The target is an acylphosphatase from the Parcubacteria group.

Target sequence: MRKRVKIRVFGRVQGVFFRTNAKTLAQELALSGWVRNKPDGSVGIEVEGDVTALSQFFDWCKQGTRYAKVERIESQEIPCEYSKDFCIL

Starting binder sequence: SLSELKGLSPEFKELFRLTYAVLRRSGNEELLRKEAKIIRLFKNGKEEKGRKAHVKLMNEAEDFFNEVEEQQ

Co-folded model of the target and the binder:
């Protein structure tokens, strides 16, 4: 089953290679979408693909990199765009 | 050097080591000079300014790394 999820990650999540690792994992899981730093210090993500792969990606976001301190996550299902690649914006 | 950073956690010192590896791979000497300036901020007890500058530097390094990868 294919879904798209909008995720916002709060905490000490910028400057810790969060975006790079998110891209690597998304590519490994055949997920598409994007990740970007937000001006408020959070990380914004849209990620699309199989629901099992999305669950694994979301569980990773709860931890982040070994240097991150994830304090809170917000997520919302959004309509699929049928994108093909995962990009850092 | 990292040995001069007093009062910082081992986790934070490891982040500086990661930063150096990324910047060395980048080949961007300007970013490496910015790291040296950040280390001096921490050495002078300006931890908050140092952390903010380090986050900005790491974001710039990630952007540069991603641009190089896309050109291949």
């Amino acid at each position: 089953m294919r879904k798209r999820v909008k995720i916002r990650v709060f905490g000490r999540v910028q400057g810790v290679f969060f975006r790079t690792n998110a891209k690597t994992l998304a590519q490994e899981l055949a997920l598409s979408g994007w990740v970007r730093n937000k001006p408020d210090g959070s990380v914004g993500i849209e990620v699309e693909g199989d629901v099992t792969a999305l669950s694994q990606f979301f569980d990773w976001c709860k931890q982040g990199t070994r240097y991150a301190k994830v304090e809170r996550i917000e997520s919302q299902e959004i309509p699929c765009e049928y994108s093909k690649d995962f990009c850092i914006l | 050097s990292l040995s001069e950073l007093k009062g910082l956690s081992p986790e934070f010192k490891e982040l500086f080591r990661l930063t150096y590896a990324v910047l060395r791979r980048s080949g961007n000497e300007e970013l490496l000079r910015k790291e040296a300036k950040i280390i001096r901020l921490f050495k002078n007890g300006k931890e908050e300014k140092g952390r903010k500058a380090h986050v900005k530097l790491m974001n710039e390094a990630e952007d540069f790394f991603n641009e190089v990868e896309e050109q291949q």

All structures and binding effects here are computed, not measured.

The first step is E14S+E62G+D63Y, and the predicted verdict is an impaired binder. In the starting design, the binder's Glu14 (helix 1) forms a salt bridge with target Arg66, while its Glu62 and Asp63 (helix 3) pair with target Arg19. The replacements remove all these acids, and the variant has no reliable placement on the target. Lost charge pairing is a plausible cause, and the starting design remains the parent sequence.

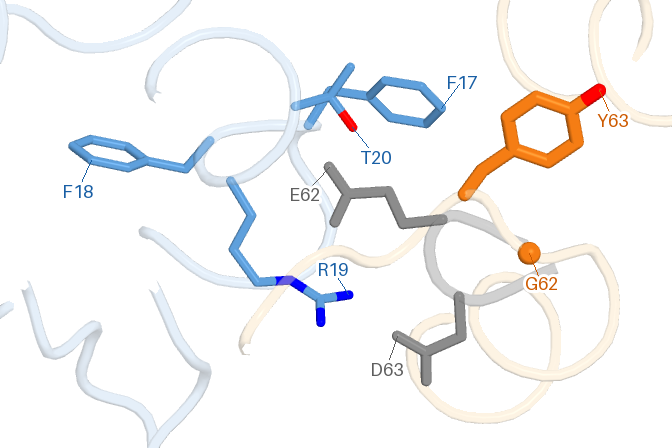
E62G and D63Y, overlaid on the earlier design's pose near target Phe17, Arg19 and Thr20, with old side chains gray, new ones orange and target residues blue. Each close-up shows one of several predicted models, with close polar atoms joined by dashes; the text counts only contacts that most of the models share.

V22R is likely, relative to the parent sequence, highly beneficial for binding. The binder's Val22, in helix 1, rests against target Phe17, whereas Arg22 holds no lasting contact. Elsewhere, binder Glu70 gains a salt bridge to target Lys23, and binder Leu18 loosens from target Tyr67. The benefit may therefore be indirect, through a shift in how the helices sit. V22R is carried forward.

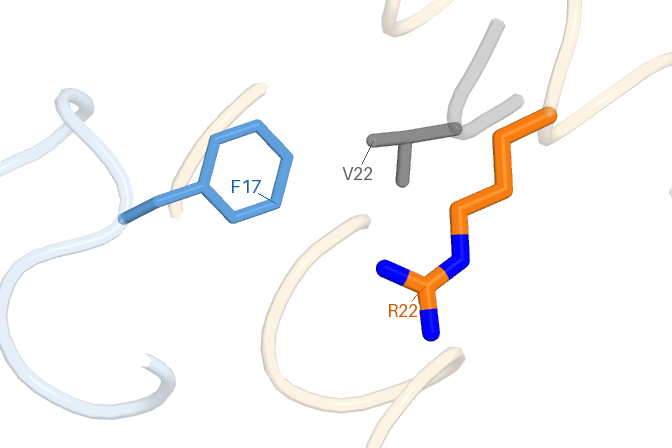
V22R beside target Phe17.

For S9E+E11W+L18K, the predicted consequence is a gain in complex formation. The binder's Glu11, in helix 1, only grazes target Arg66 and Tyr67, but Trp11 lays its broad ring against target Arg12 and Tyr67. Binder position 9, in a loop, stays out of contact, and Lys18 brings a positive charge unfavorably close to target Arg66. The tryptophan is the likeliest source of the gain, though it is not tested alone. All three replacements join the parent sequence.

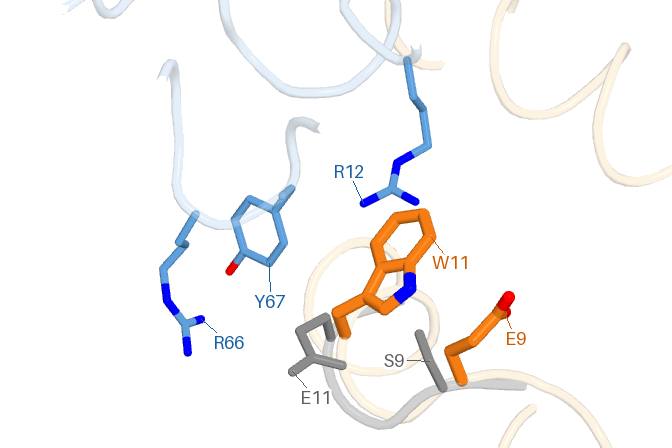
E11W and S9E, with target Arg12, Arg66 and Tyr67.

Applied to the parent sequence, E4D+E35M+N66H strongly disfavors binding in the model. Binder positions 4 and 35 are off the interface before and after. In helix 3, His66 keeps the packing of Asn66 on target Ile88 but not its hydrogen bond to target Lys23. Helix 1 also changes its hold: binder Trp11 leaves target Arg12 and meets Phe17, and binder Glu14 loses its bonds to target Arg66 and Tyr67. Which replacement causes this is unclear, and none is kept.

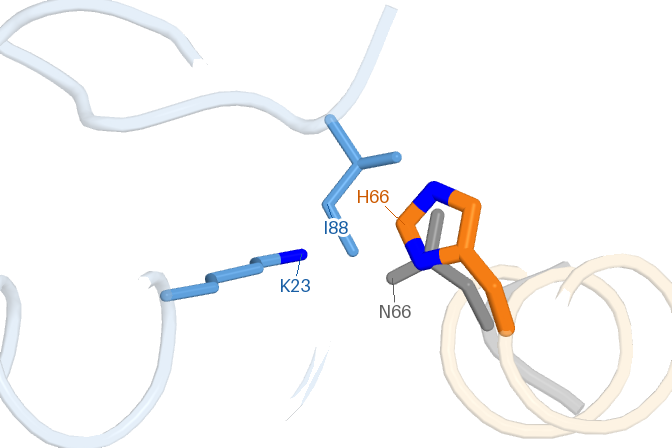
N66H, with target Lys23 and Ile88.

The R22K variant looks, by prediction, like neither a better nor a worse binder than the parent sequence. The binder's Arg22 only brushes target Phe17, and Lys22 has no persistent contact. Either long, basic side chain seems to serve, which argues against a specific role for the arginine. Arg22 stays.

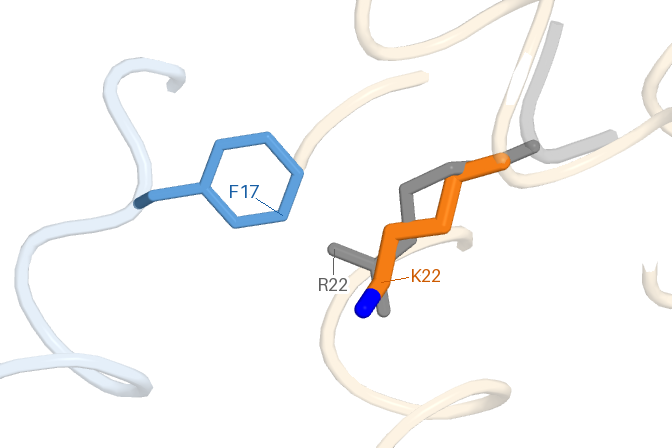
R22K beside target Phe17.

For L15F+H54I+N59E, the computed verdict is a severely impaired binder. The binder's Asn59, in helix 3, hydrogen-bonds to target Gln14, Asn37 and the Gly15 backbone, and to Arg19 through its own backbone. Glu59 retains only the bond to Asn37, perhaps because it is longer and its side chain cannot donate hydrogen bonds. Binder Phe15 keeps the contacts of Leu15 with target Val16, Phe17 and Tyr67 and adds Gly15, while binder position 54 touches nothing. The thinned polar network is the most visible cost, and the set is dropped.

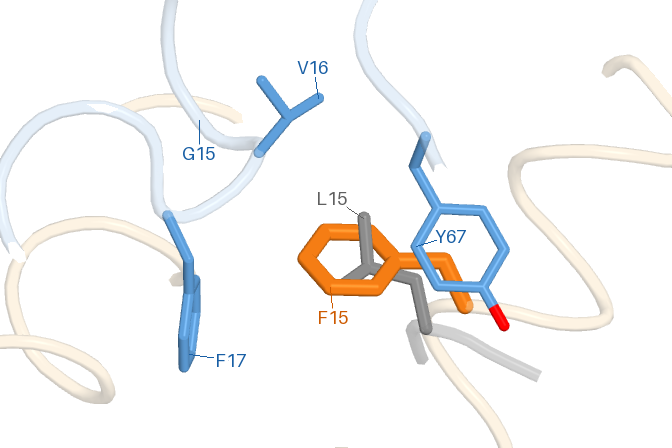
L15F among target Gly15, Val16, Phe17 and Tyr67.

L15I+R22S+E62M is likely very detrimental to binding. In the parent sequence, binder Glu62 pairs with target Arg19 and accepts hydrogen bonds from the Thr20 side chain and the backbone of both residues. Methionine cannot stand in for that carboxylate, and the variant finds no dependable pose. Branching at binder position 15 and shortening at 22 may contribute too. The parent sequence is unchanged.

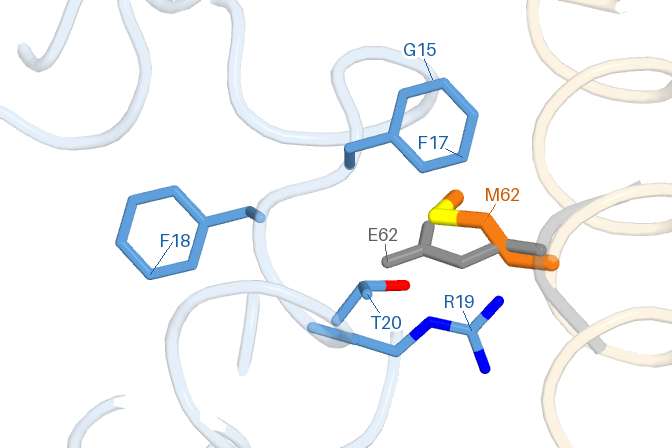
E62M, overlaid on the earlier design's pose, with target Phe17, Arg19 and Thr20.

With E14Y+V55I+E62F, the predicted effect on complex formation is a large loss. Aromatic rings replace the binder acids that pair with target Arg66 and Arg19, and isoleucine enlarges binder Val55, which lies against target Gln14. No convincing complex emerges, suggesting that ring packing is a poor substitute for these charges. The replacements are discarded.

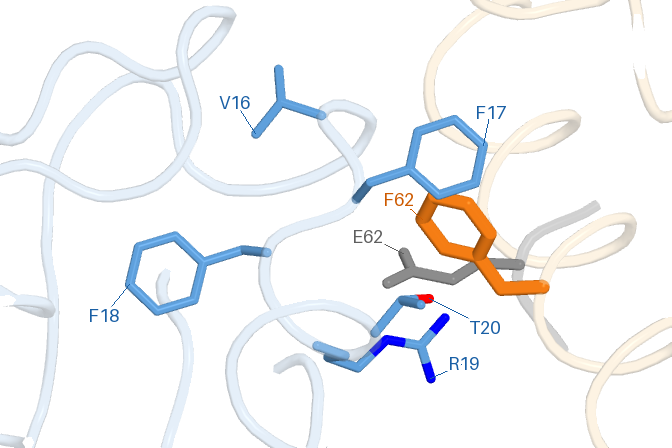
E62F, overlaid on the earlier design's pose, with target Phe17, Phe18, Arg19 and Thr20.

On the parent sequence, N44E is predicted to be binding-neutral. Binder position 44 lies in helix 2 and does not engage the target as either residue, so the added charge has no evident partner there. Asn44 is retained.

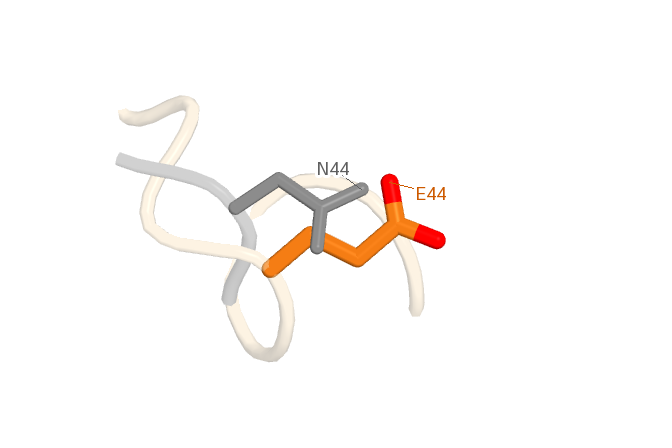
N44E, with no target residue near enough to draw.

The F12M+R24K+N66H variant looks, in the model, like a better binder than the parent sequence. Binder positions 12 and 24, in helix 1, make no stable target contact before or after. This time His66 preserves both the hydrogen bond to target Lys23 and the packing on Ile88, so histidine here is not harmful in every setting. Binder Trp11 gains target Val16, binder Thr19 meets target Phe17, and binder Lys18 no longer crowds target Arg66. A better-seated helix 1 may explain the gain, and all three replacements are carried forward.

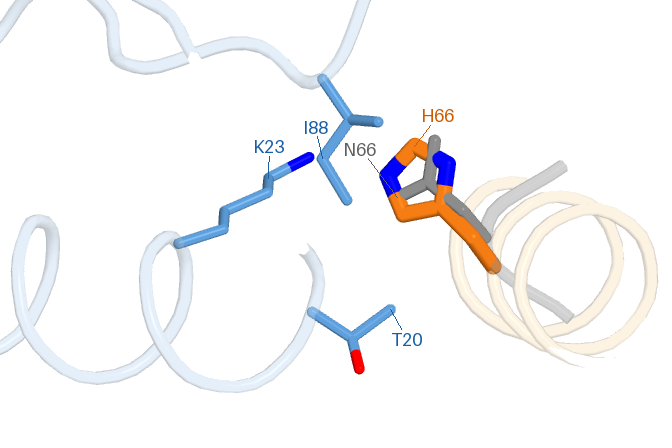
N66H, with target Thr20, Lys23 and Ile88.

For E62T, the predicted verdict is a greatly impaired binder. Threonine is uncharged and probably too short to reach the groups on target Arg19 and Thr20 that binder Glu62 holds, and the complex can no longer be placed with confidence. As a lone replacement, it shows directly how much the modelled interface depends on this glutamate. Glu62 stays.

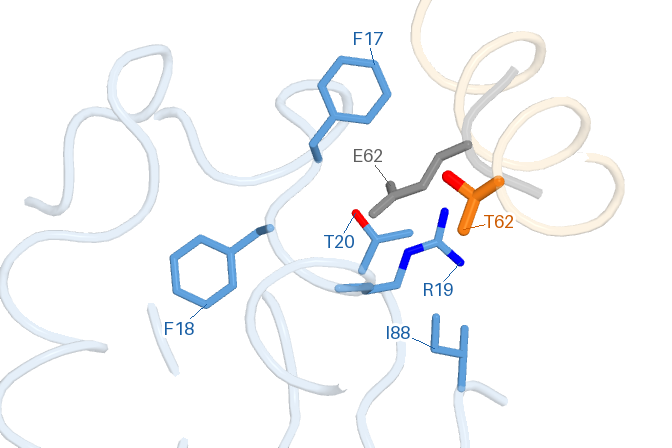
E62T, with target Phe17, Arg19, Thr20 and Ile88.

V55A+E62Q+H66I is likely detrimental to binding relative to the parent sequence. Binder Gln62 gives up the salt bridge to target Arg19 and instead hydrogen-bonds to the backbone of target Gly15, Val16 and Phe17. Binder Ala55 falls short of target Gln14, and binder Ile66 packs on target Thr20 and Ile88 but cannot bond to Lys23, which also loses binder Glu70. Glutamine's length and polarity may preserve a pose without making up for the charge. The set is not kept.

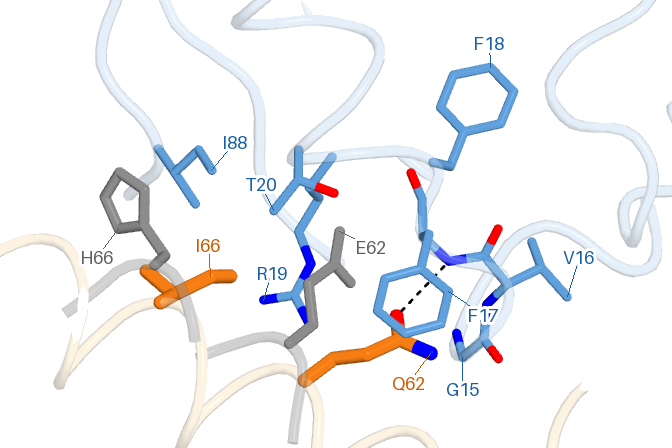
E62Q and H66I, with target Gly15, Val16, Phe17, Arg19, Thr20 and Ile88.

The computed consequence of L15W+D63V+H66T is a steep loss in complex formation, with no trustworthy pose. Tryptophan may be too bulky where binder Leu15 meets target Phe17 and Tyr67. Valine removes the salt bridge from binder Asp63 to target Arg19, and threonine shortens the binder side chain that reaches target Lys23 and Ile88. These effects cannot be separated, and the parent sequence stands.

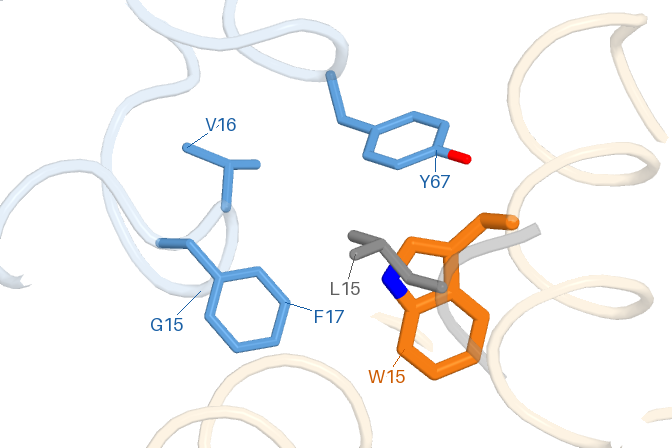
L15W among target Gly15, Val16, Phe17 and Tyr67.

Applied to the parent sequence, E30R is binding-neutral in the model. The charge reversal falls in the binder's helix 2, out of contact with the target. Binder Lys18 again approaches target Arg66, with no clear cost. Glu30 is retained.

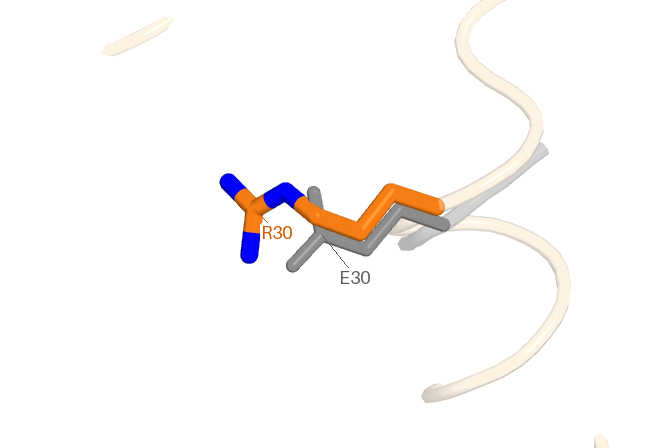
E30R, with no target residue within drawing range.

The E14L+F65H+E70D variant is predicted to be a much worse binder than the parent sequence. Leucine cannot form the salt bridge of binder Glu14 to target Arg66, histidine makes binder position 65 more polar where it meets target Phe17, and aspartate shortens the binder acid facing target Lys23. The pose becomes uncertain, possibly because both helices lose grip at once. None is adopted.

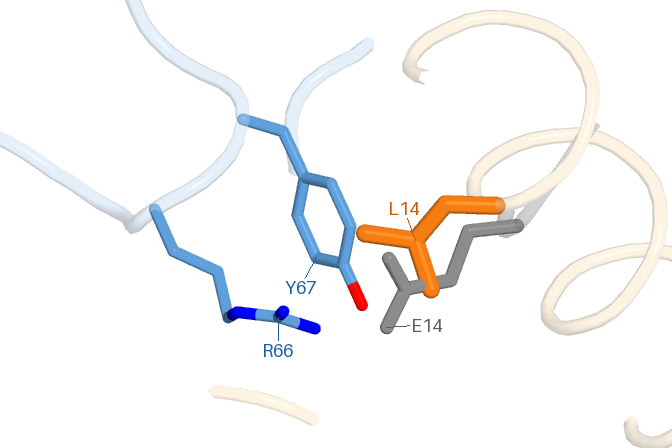
E14L, overlaid on the earlier design's pose, with target Arg66 and Tyr67.

For N59D+A61L+E70D, the computed verdict is a badly impaired binder. Binder Asp59 keeps the hydrogen bonds of Asn59 and adds a salt bridge to target Arg19. Binder Leu61, like Ala61, only skims target Phe17, and binder Asp70 still pairs with target Lys23. The contacts do not explain the loss, although placing another acid near binder Glu62 and Asp63 could carry a cost. The parent sequence is retained.

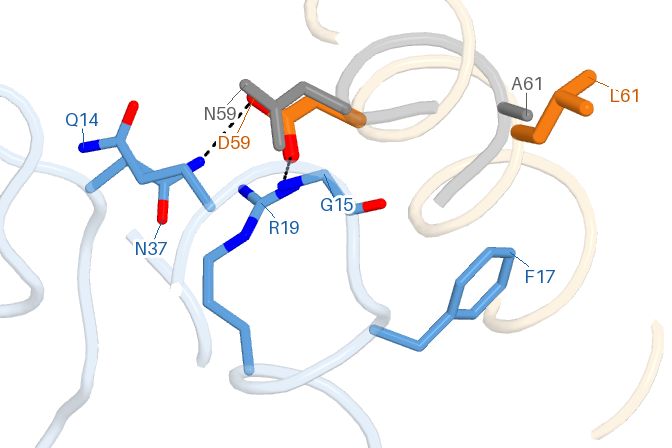
N59D and A61L, with target Gln14, Gly15, Phe17, Arg19 and Asn37.

The best design overall carries S9E+E11W+F12M+L18K+V22R+R24K+N66H. It is predicted to bind far better than the starting design, with a confidently modelled interface.

Final binder sequence: SLSELKGLEPWMKELFRKTYARLKRSGNEELLRKEAKIIRLFKNGKEEKGRKAHVKLMNEAEDFFHEVEEQQ

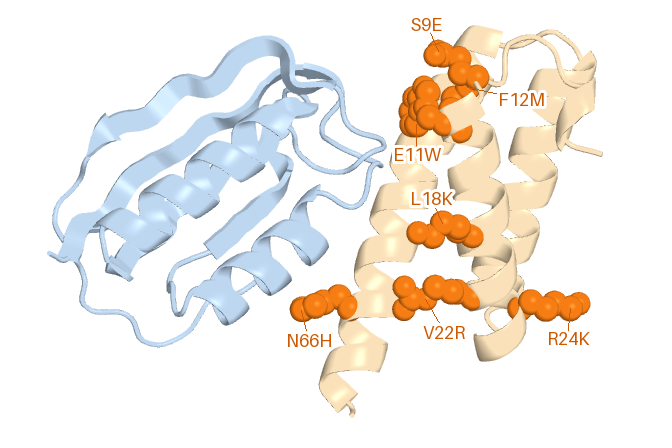
The final complex, with the target pale blue, the binder pale orange and side chains that differ from the start as orange spheres.

Against this target, the predictions favor acidic side chains facing its basic residues, with nonpolar packing alongside. The clearest need is glutamate at binder position 62, which meets target Arg19 and Thr20. Binder Glu14, Asp63 and Glu70 pair with target Arg66, Arg19 and Lys23, respectively, and binder Asn59 bonds to target Gly15, Arg19 and Asn37, though these positions are changed only in combinations. Binder Trp11, Leu15, Thr19 and Phe65 cover the target patch around Val16, Phe17 and Tyr67, and binder Val55 rests on target Gln14. Arginine or lysine is preferred to valine at binder position 22, and position 66 suits a polar residue that reaches target Lys23 while touching Ile88.

The predictions disfavor removing the interface acids, above all Glu62. Sets that put an acid at binder position 59 or replace Leu15 also fare poorly, and the single charge changes tried in helix 2 offer no predicted benefit.